# Mutations at the interface of a minibinder with UPF0102 protein DD434_12625

The target was the UPF0102 protein DD434_12625 from Bacteroidota.

Target sequence: MDTNVDFGQKGEKLALDYLIEKKYLILETNYRSGKNEVDIIAKNSGEIVFVEVKTRSTDIFCEPESAVTKEKQRAIIKVANSYILKNNINEEARFDIIAIIRNESETKINHIINAFSPMPY

Starting binder sequence: SMSIEELFDEARRLKNILKYLIPKAENDEKAFEEFRRTMYKVMDVKDQLIAKGADKREIDAVLILQ

In silico complex, binder last:
């Protein structure tokens, strides 16, 4: 098993490679607004897509919602709102998760489109 | 091989190229292919910076495209 630093760095690189192969236009990586961060901001089919990347070494799976906590979802939504305002974005926003399983036998990428939405709390 | 400082300079140069290509790449296949190749160069520069022990937060800050 790789170290936590190597594990996360490889996951982010795999996610970028995956999105580029799918013709996503990468706008930002590791974008910060205040103390909040989103891993990837991209554009695809007229949507602005905010992507959180989760990398794990085990085949034991959880639902996509449990891969990103409600607290993290709220943080990503705040970053998205800031980015949209700063850049005068008119496109619809989409929030995705890329879940990566990486172990000795395989690398498996699961792209969860519209994994969560900006819901009122 | 390039120094950490030279790699950060290269990253800034590639970032400016990406900013130029992004608005063109939405509707132009040749521009998208050049965007794709430029992004892989950015990923390679990032890998070299990490291997040389550059600070990850500094790397991420330089590679923000805005």
């Amino acid at each position: 098993m790789d170290t936590n630093v190597d594990f996360g760095q490889k996951g982010e690189k795999l996610a970028l490679d995956y999105l580029i192969e799918k013709k996503y236009l990468i706008l930002e990586t590791n974008y910060r607004s205040g103390k909040n961060e989103v891993d990837i901001i991209a554009k695809n089919s007229g949507e602005i897509v905010f992507v959180e990347v989760k990398t794990r070494s085990t085949d034991i799976f959880c639902e996509p919602e449990s891969a990103v906590t409600k607290e993290k979802q709220r943080a990503i939504i705040k970053v998205a709102n800031s980015y949209i305002l700063k850049n005068n974005i008119n496109e619809e926003a989409r929030f995705d998760i890329i879940a990566i399983i990486r172990n000795e036998s395989e690398t498996k990428i699961n792209h969860i489109i519209n994994a969560f939405s900006p819901m009122p709390y | 091989s390039m120094s950490i400082e030279e790699l950060f300079d290269e990253a800034r140069r590639l970032k400016n190229i990406l900013k130029y290509l992004i608005p063109k790449a939405e509707n132009d296949e040749k521009a998208f292919e050049e965007f794709r190749r430029t992004m892989y160069k950015v990923m390679d520069v990032k890998d070299q910076l990490i291997a040389k022990g550059a600070d990850k937060r500094e790397i991420d800050a330089v590679l923000i495209l805005q």

All structures and changes in binding described here were predicted by a computational model, and none was measured.

## The second helix and its flanks

The first mutant changed binder glutamate 29 to lysine, aspartate 47 to serine, isoleucine 50 to valine and aspartate 60 to asparagine. Its predicted effect was negative, and the starting design remained the parent sequence. On the second helix, positions 29 and 47 lost their salt bridges to target Lys23 and Lys13, while Val50 still lay against target Gln9. On the third helix, Asn60 removed a like charge near target Glu37 but only grazed target Asn30. The lost attractions may have outweighed that relief.

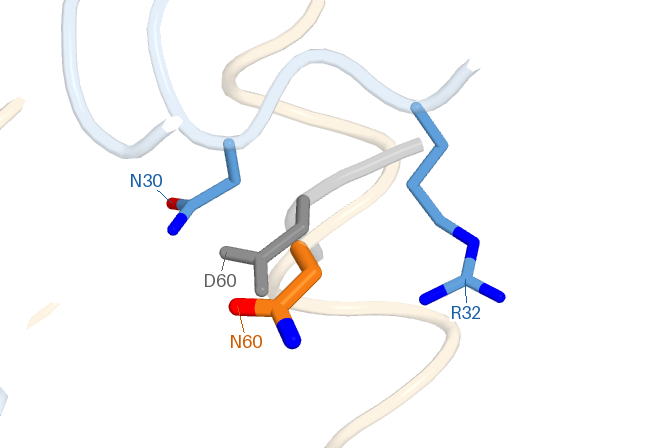
Aspartate 60 to asparagine, with the old side chain in gray, the new one in orange, and target Asn30 and Arg32 in blue. Only one of the repeated predictions is pictured each time, with dashes for its possible hydrogen bonds; some don't hold up in repeat predictions, and the text doesn't count them.

Changing methionine 39 to tyrosine alone had a negative predicted effect. Methionine had reached from the second helix to target Ile20 and Ile26, whereas tyrosine met only Ile20, and binder Met43 lost contact with target Lys13 and Leu16. In this background, the rigid ring may have disturbed the neighboring packing.

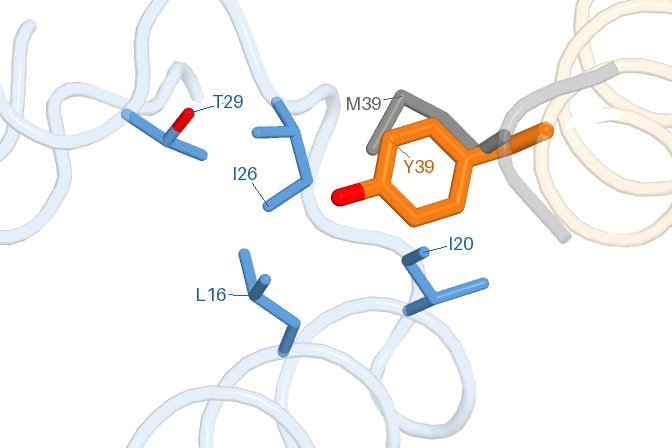
Methionine 39 to tyrosine, beside target Leu16, Ile20, Ile26 and Thr29.

The next mutant combined asparagine 16 to proline, glutamate 29 to lysine, methionine 39 to tyrosine and aspartate 60 to tyrosine. The predicted effect was strongly negative, and the binder could not be placed reliably. Asn16 had made no lasting target contact, but proline lacks a backbone amide hydrogen and could have disrupted the first helix. Its share of the loss was not isolated.

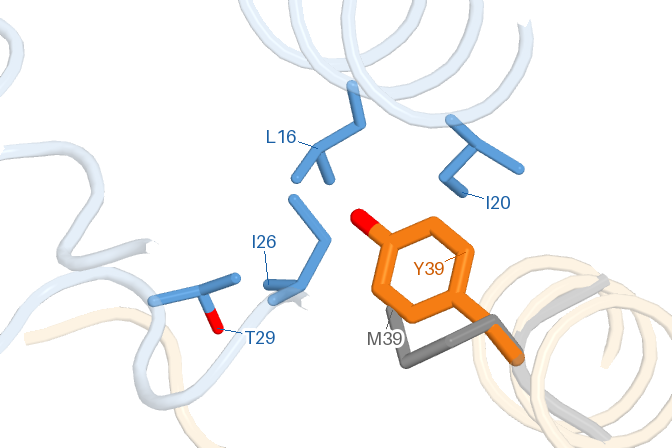
Methionine 39 to tyrosine, overlaid on the parent pose near target Leu16, Ile20, Ile26 and Thr29.

Together, alanine 25 to valine, arginine 36 to glutamine, tyrosine 40 to methionine and isoleucine 50 to tyrosine had a large negative predicted effect. In the parent sequence, Arg36 and Tyr40 had covered target Ile20, while Ala25 and Ile50 lay beside target Leu25 and Gln9. Lost packing or added bulk could have been responsible, but no dependable complex emerged to distinguish them.

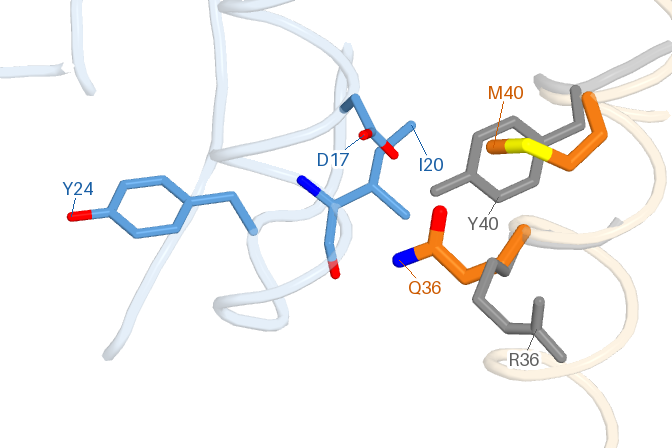
Tyrosine 40 to methionine and arginine 36 to glutamine, overlaid on the parent pose with target Asp17, Ile20 and Tyr24.

For aspartate 47 to leucine, isoleucine 50 to lysine and leucine 65 to glutamine, the prediction was negative. Leu47 could not form the salt bridge to target Lys13, and Lys50 left target Gln9. In the binder's tail, Gln65 kept the backbone hydrogen bond to target Glu28 but rested on that residue instead of target Leu27, giving up a nonpolar pairing.

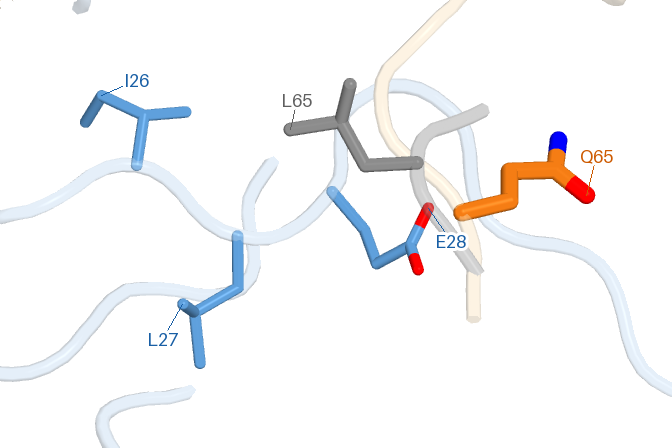
Leucine 65 to glutamine, with target Ile26, Leu27 and Glu28.

## Aromatic positions on the second helix

The single mutation of phenylalanine 35 to methionine had a strongly negative predicted effect. The ring had rested on Leu25 and Ile26 of a target strand, and without it the model found no convincing binding arrangement. Because methionine is also nonpolar, the site appeared to need the breadth and rigidity of a ring.

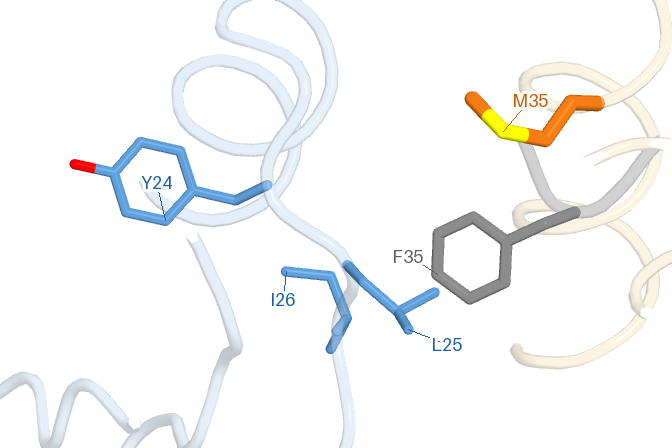
Phenylalanine 35 to methionine, facing target Tyr24, Leu25 and Ile26.

Mutating tyrosine 40 to asparagine was predicted to be about neutral, and the parent sequence was retained. Tyrosine had hydrogen-bonded to target Asp17 and leaned on target Ile20, whereas the shorter asparagine only brushed Asp17. These interactions therefore seemed dispensable.

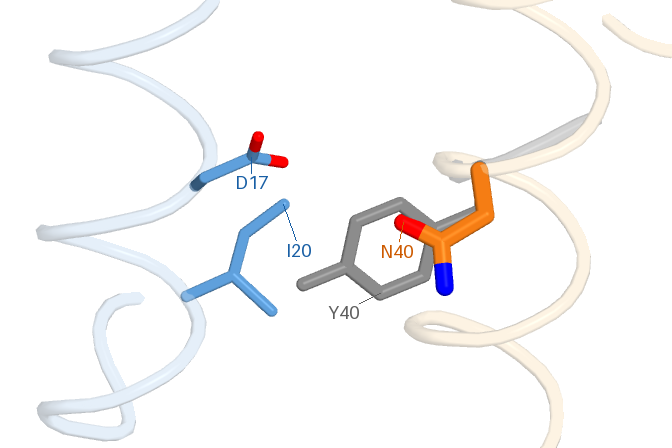
Tyrosine 40 to asparagine, with target Asp17 and Ile20.

Changing phenylalanine 35 to tyrosine had a positive predicted effect, and this mutant became the parent sequence. The ring stayed on target Leu25, and the residue gained a hydrogen bond to the backbone of target Ile26. Binder Ala25 also replaced binder Ile22 against Leu25. The added hydroxyl probably helped by satisfying a polar group on the strand while the aromatic packing was preserved.

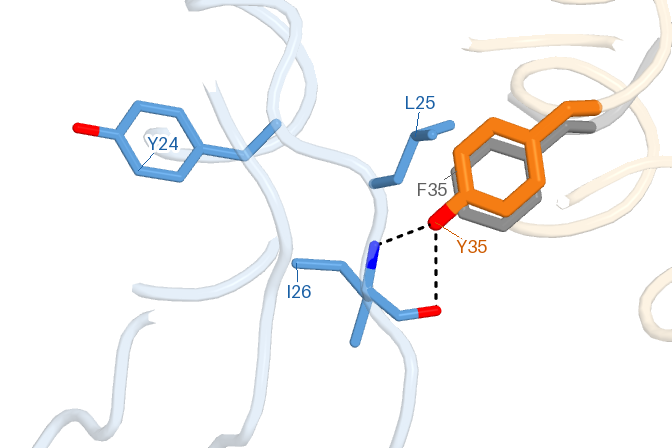
Phenylalanine 35 to tyrosine, facing target Tyr24, Leu25 and Ile26.

## The C-terminal tail and the adjoining helices

Methionine 39 to tyrosine, alanine 61 to glycine and leucine 63 to arginine were then combined, with a negative predicted effect. Tyr39 kept contact with target Ile20 and Ile26, and position 63 moved from target Thr29 to target Glu28 and Tyr31. These contacts did not explain the decline. Position 61 had no stable target contact, although glycine may have loosened the third helix.

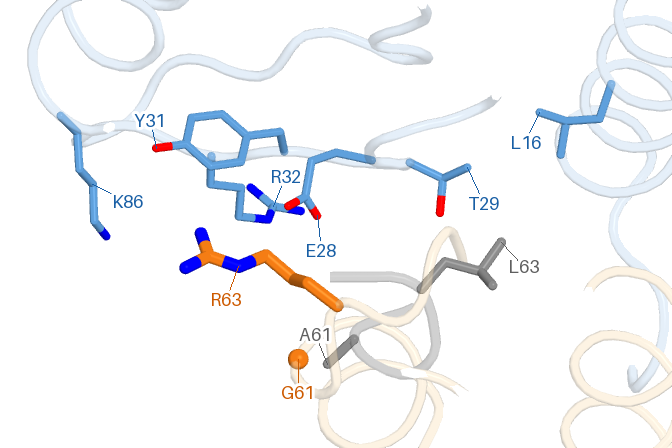
Leucine 63 to arginine and alanine 61 to glycine, with target Glu28, Thr29, Tyr31, Arg32 and Lys86.

A mutant carrying alanine 25 to isoleucine, aspartate 47 to serine and isoleucine 64 to phenylalanine gave a strongly negative prediction, with no trustworthy placement. It enlarged a small residue already touching target Leu25, removed the charge paired with target Lys13, and added a ring where Ile64 had skimmed target Glu28, Thr29 and Asn30. Any of these could have contributed.

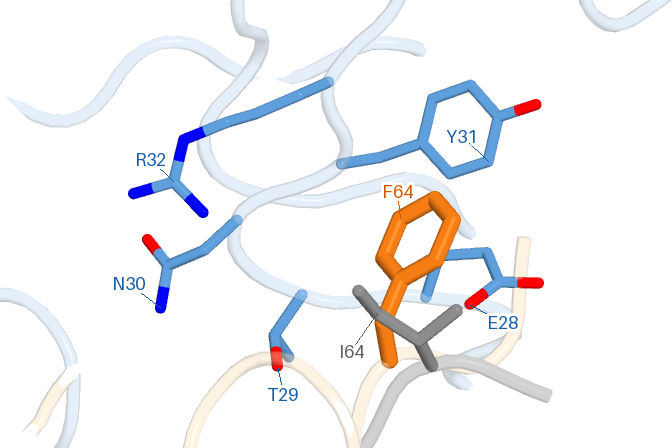
Isoleucine 64 to phenylalanine, overlaid on the parent pose along target Glu28 through Arg32.

The next mutations were isoleucine 22 to tyrosine, phenylalanine 32 to glutamate, tyrosine 40 to tryptophan and isoleucine 64 to tryptophan. Their joint predicted effect was large and negative, leaving the complex unresolved. Binder Ile22 had contacted target Leu27, and binder Phe32 had covered target Lys23 and Leu25. A carboxylate may have suited this largely nonpolar patch poorly, and the larger rings may have crowded the interface.

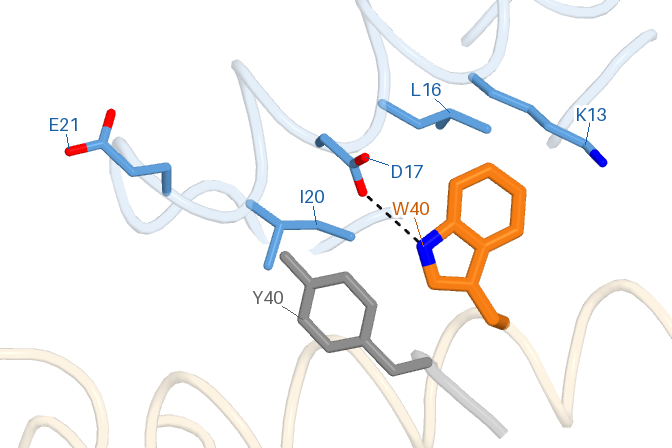
Tyrosine 40 to tryptophan, with target Lys13, Leu16, Asp17, Ile20 and Glu21.

Changing arginine 36 to tyrosine, aspartate 47 to tryptophan, leucine 63 to asparagine and leucine 65 to lysine was predicted to be strongly negative. Binder Arg36 and Asp47 had formed salt bridges with target Glu21 and Lys13, and the tail leucines had lain against target Thr29 and Leu27. Losing both charge pairing and nonpolar surface was a plausible cause, but the mutant's position was too uncertain to confirm it.

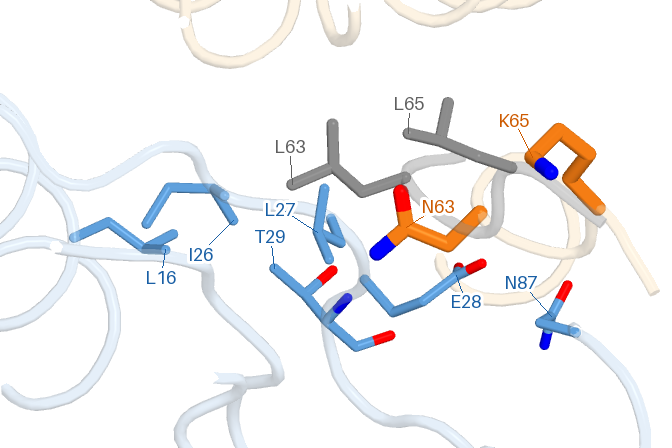
Leucine 63 to asparagine and leucine 65 to lysine, overlaid on the parent pose near target Leu27, Glu28, Thr29 and Asn87.

On its own, alanine 25 to histidine had a large negative predicted effect, and no reliable complex was obtained. The alanine methyl group on the first helix had sat directly against target Leu25, probably leaving too little room for an imidazole ring. The earlier mutants containing valine or isoleucine here were consistent with that reading.

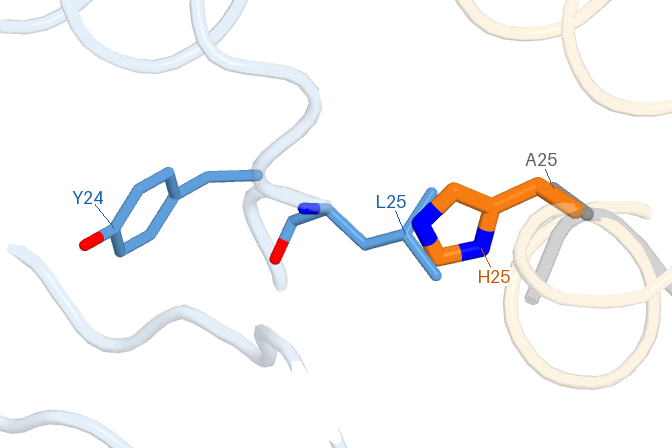
Alanine 25 to histidine, overlaid on the parent pose beside target Tyr24 and Leu25.

Lysine 19 to arginine, aspartate 60 to tyrosine and leucine 63 to arginine together had a positive predicted effect, and all were carried forward. Arg63 lay against target Glu28 and Tyr31 and formed a salt bridge with Glu28, while binder Ile64 gained contact with target Leu27 and a backbone hydrogen bond to Glu28. Tyr60 stayed on target Asn30 but gave up the aspartate's salt bridge to target Arg32, and Arg19 made no persistent contact. Closer pairing of the tail with the target strand was the likeliest explanation, although this mutant did not separate the mutations.

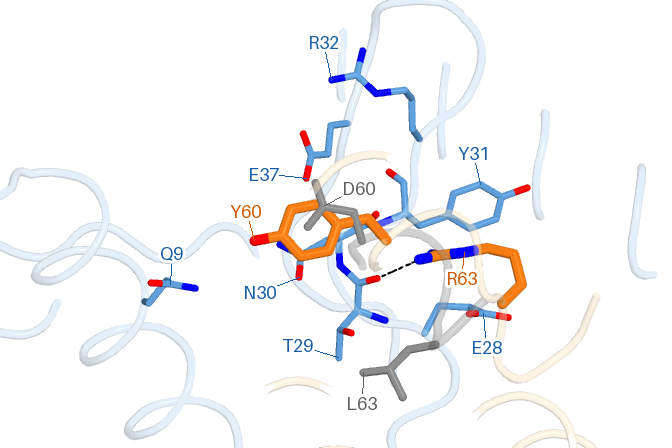
Leucine 63 to arginine and aspartate 60 to tyrosine, with the old binder overlaid on the new pose near target Glu28, Asn30, Tyr31 and Arg32.

## The helical face, its periphery and the tail

The following mutant changed serine 3 to threonine, alanine 11 to leucine, methionine 39 to tyrosine and lysine 41 to arginine. The predicted effect was positive, making it the new parent sequence. Of these residues, only Tyr39 consistently touched the target, spanning Ile20 and Ile26 where the parent's methionine had reached only Ile26. Since the same mutation had been unfavorable in the starting design, either its value depended on its surroundings or the other mutations supplied the gain.

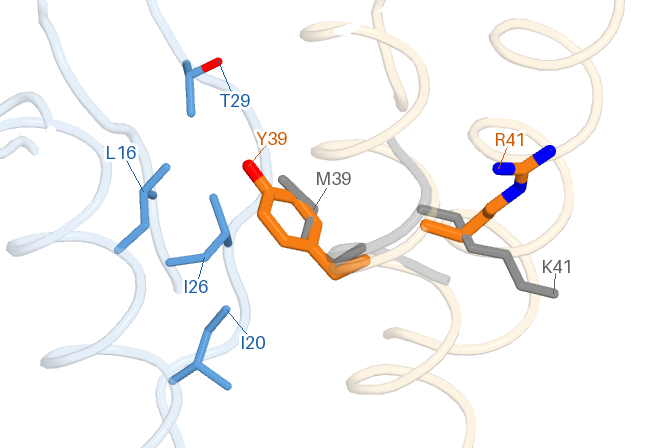
Methionine 39 to tyrosine and lysine 41 to arginine, with target Leu16, Ile20, Ile26 and Thr29.

Glutamate 29 to proline left the prediction essentially unchanged and was not adopted. In this parent sequence, Glu29 no longer held a steady contact with the target, and proline made none either. Its position early in the second helix may explain why proline was tolerated.

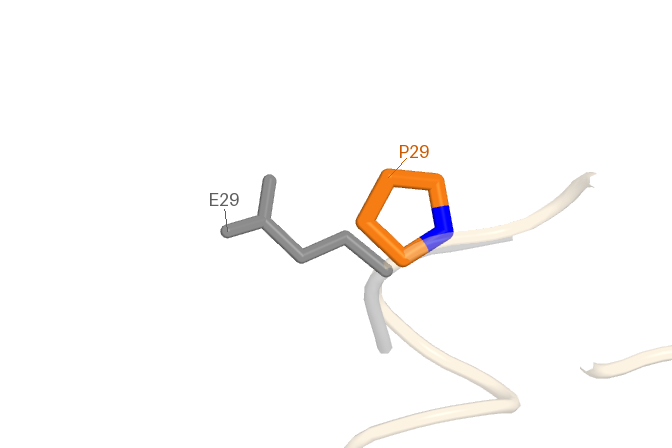
Glutamate 29 to proline, with no target residue near enough to be drawn.

Combining isoleucine 22 to serine, phenylalanine 32 to tryptophan, lysine 46 to threonine and leucine 65 to asparagine had a negative predicted effect. Trp32 extended to target Ile20, and Asn65 added a hydrogen bond to the backbone of target Leu27. However, Ser22 lost the packing against Leu27, Thr46 lost the hydrogen bond to target Thr29, and binder Ala25 left target Leu25. The new contacts apparently did not compensate.

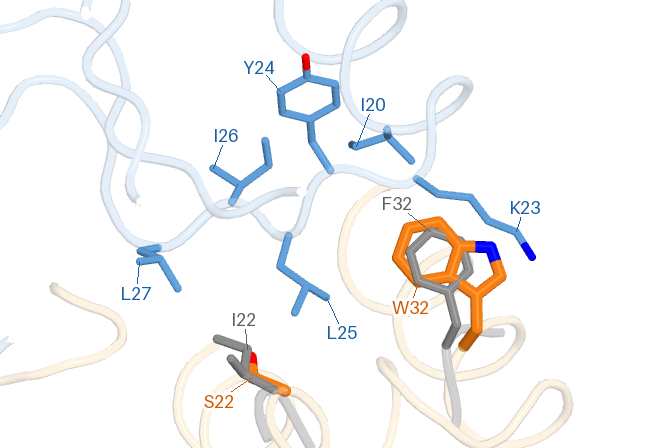
Phenylalanine 32 to tryptophan and isoleucine 22 to serine, with target Ile20, Lys23, Leu25 and Leu27.

Reverting arginine 63 to leucine produced a strongly negative predicted effect. Arginine had lain along target Glu28 and Tyr31 and hydrogen-bonded to the backbone of target Arg32, whereas leucine held no stable contact. The binder shifted, separating its Lys46 from target Thr29 and its Asp47 from target Lys13. This isolated change suggested that the long, hydrogen-bonding arginine anchored the tail in this background, despite the like charge of target Lys86 nearby.

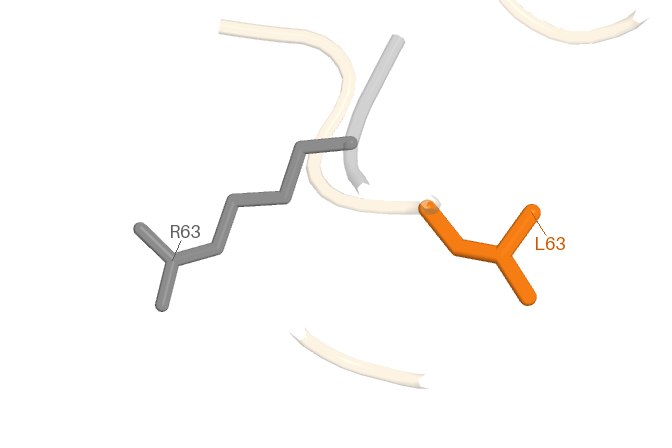
Arginine 63 to leucine, with the old binder overlaid on the new pose and no target residue near enough to be drawn.

## The interface as a whole

The best design carried Thr3, Leu11, Arg19, Tyr35, Tyr39, Arg41, Tyr60 and Arg63. Its interface was modelled with confidence, and its predicted binding was far better than that of the starting design.

Final binder sequence: SMTIEELFDELRRLKNILRYLIPKAENDEKAFEEYRRTYYRVMDVKDQLIAKGADKREIYAVRILQ

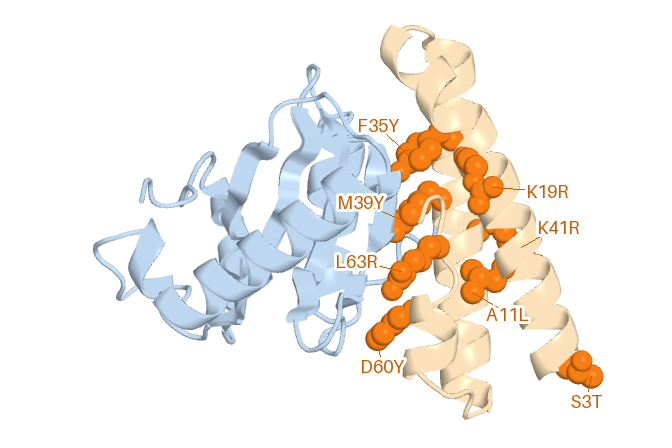
The final complex, with the target in pale blue, the binder in pale orange and the side chains that differ from the start as orange spheres.

The predictions favored a binder that covered the nonpolar patch of target Ile20, Leu25, Ile26 and Leu27 and paired its tail with the strand at target Glu28. Single mutations gave the clearest preferences: an aromatic ring at binder position 35, best as a tyrosine bonded to the target backbone, a small alanine at 25, and arginine at 63. Combined mutations gave weaker support for keeping nonpolar Ile22, Phe32, Ile64 and Leu65 on the binder, along with Asp47 opposite target Lys13.

Tyrosine at binder position 39 appeared to depend on context, while asparagine at 40 and proline at 29 were tolerated where tested alone. The predictions argued against adding bulk at 25, removing the ring at 35 or returning 63 to leucine, and, less directly, against giving up the negative charge at 47 or placing polar side chains at 22, 32 and 65.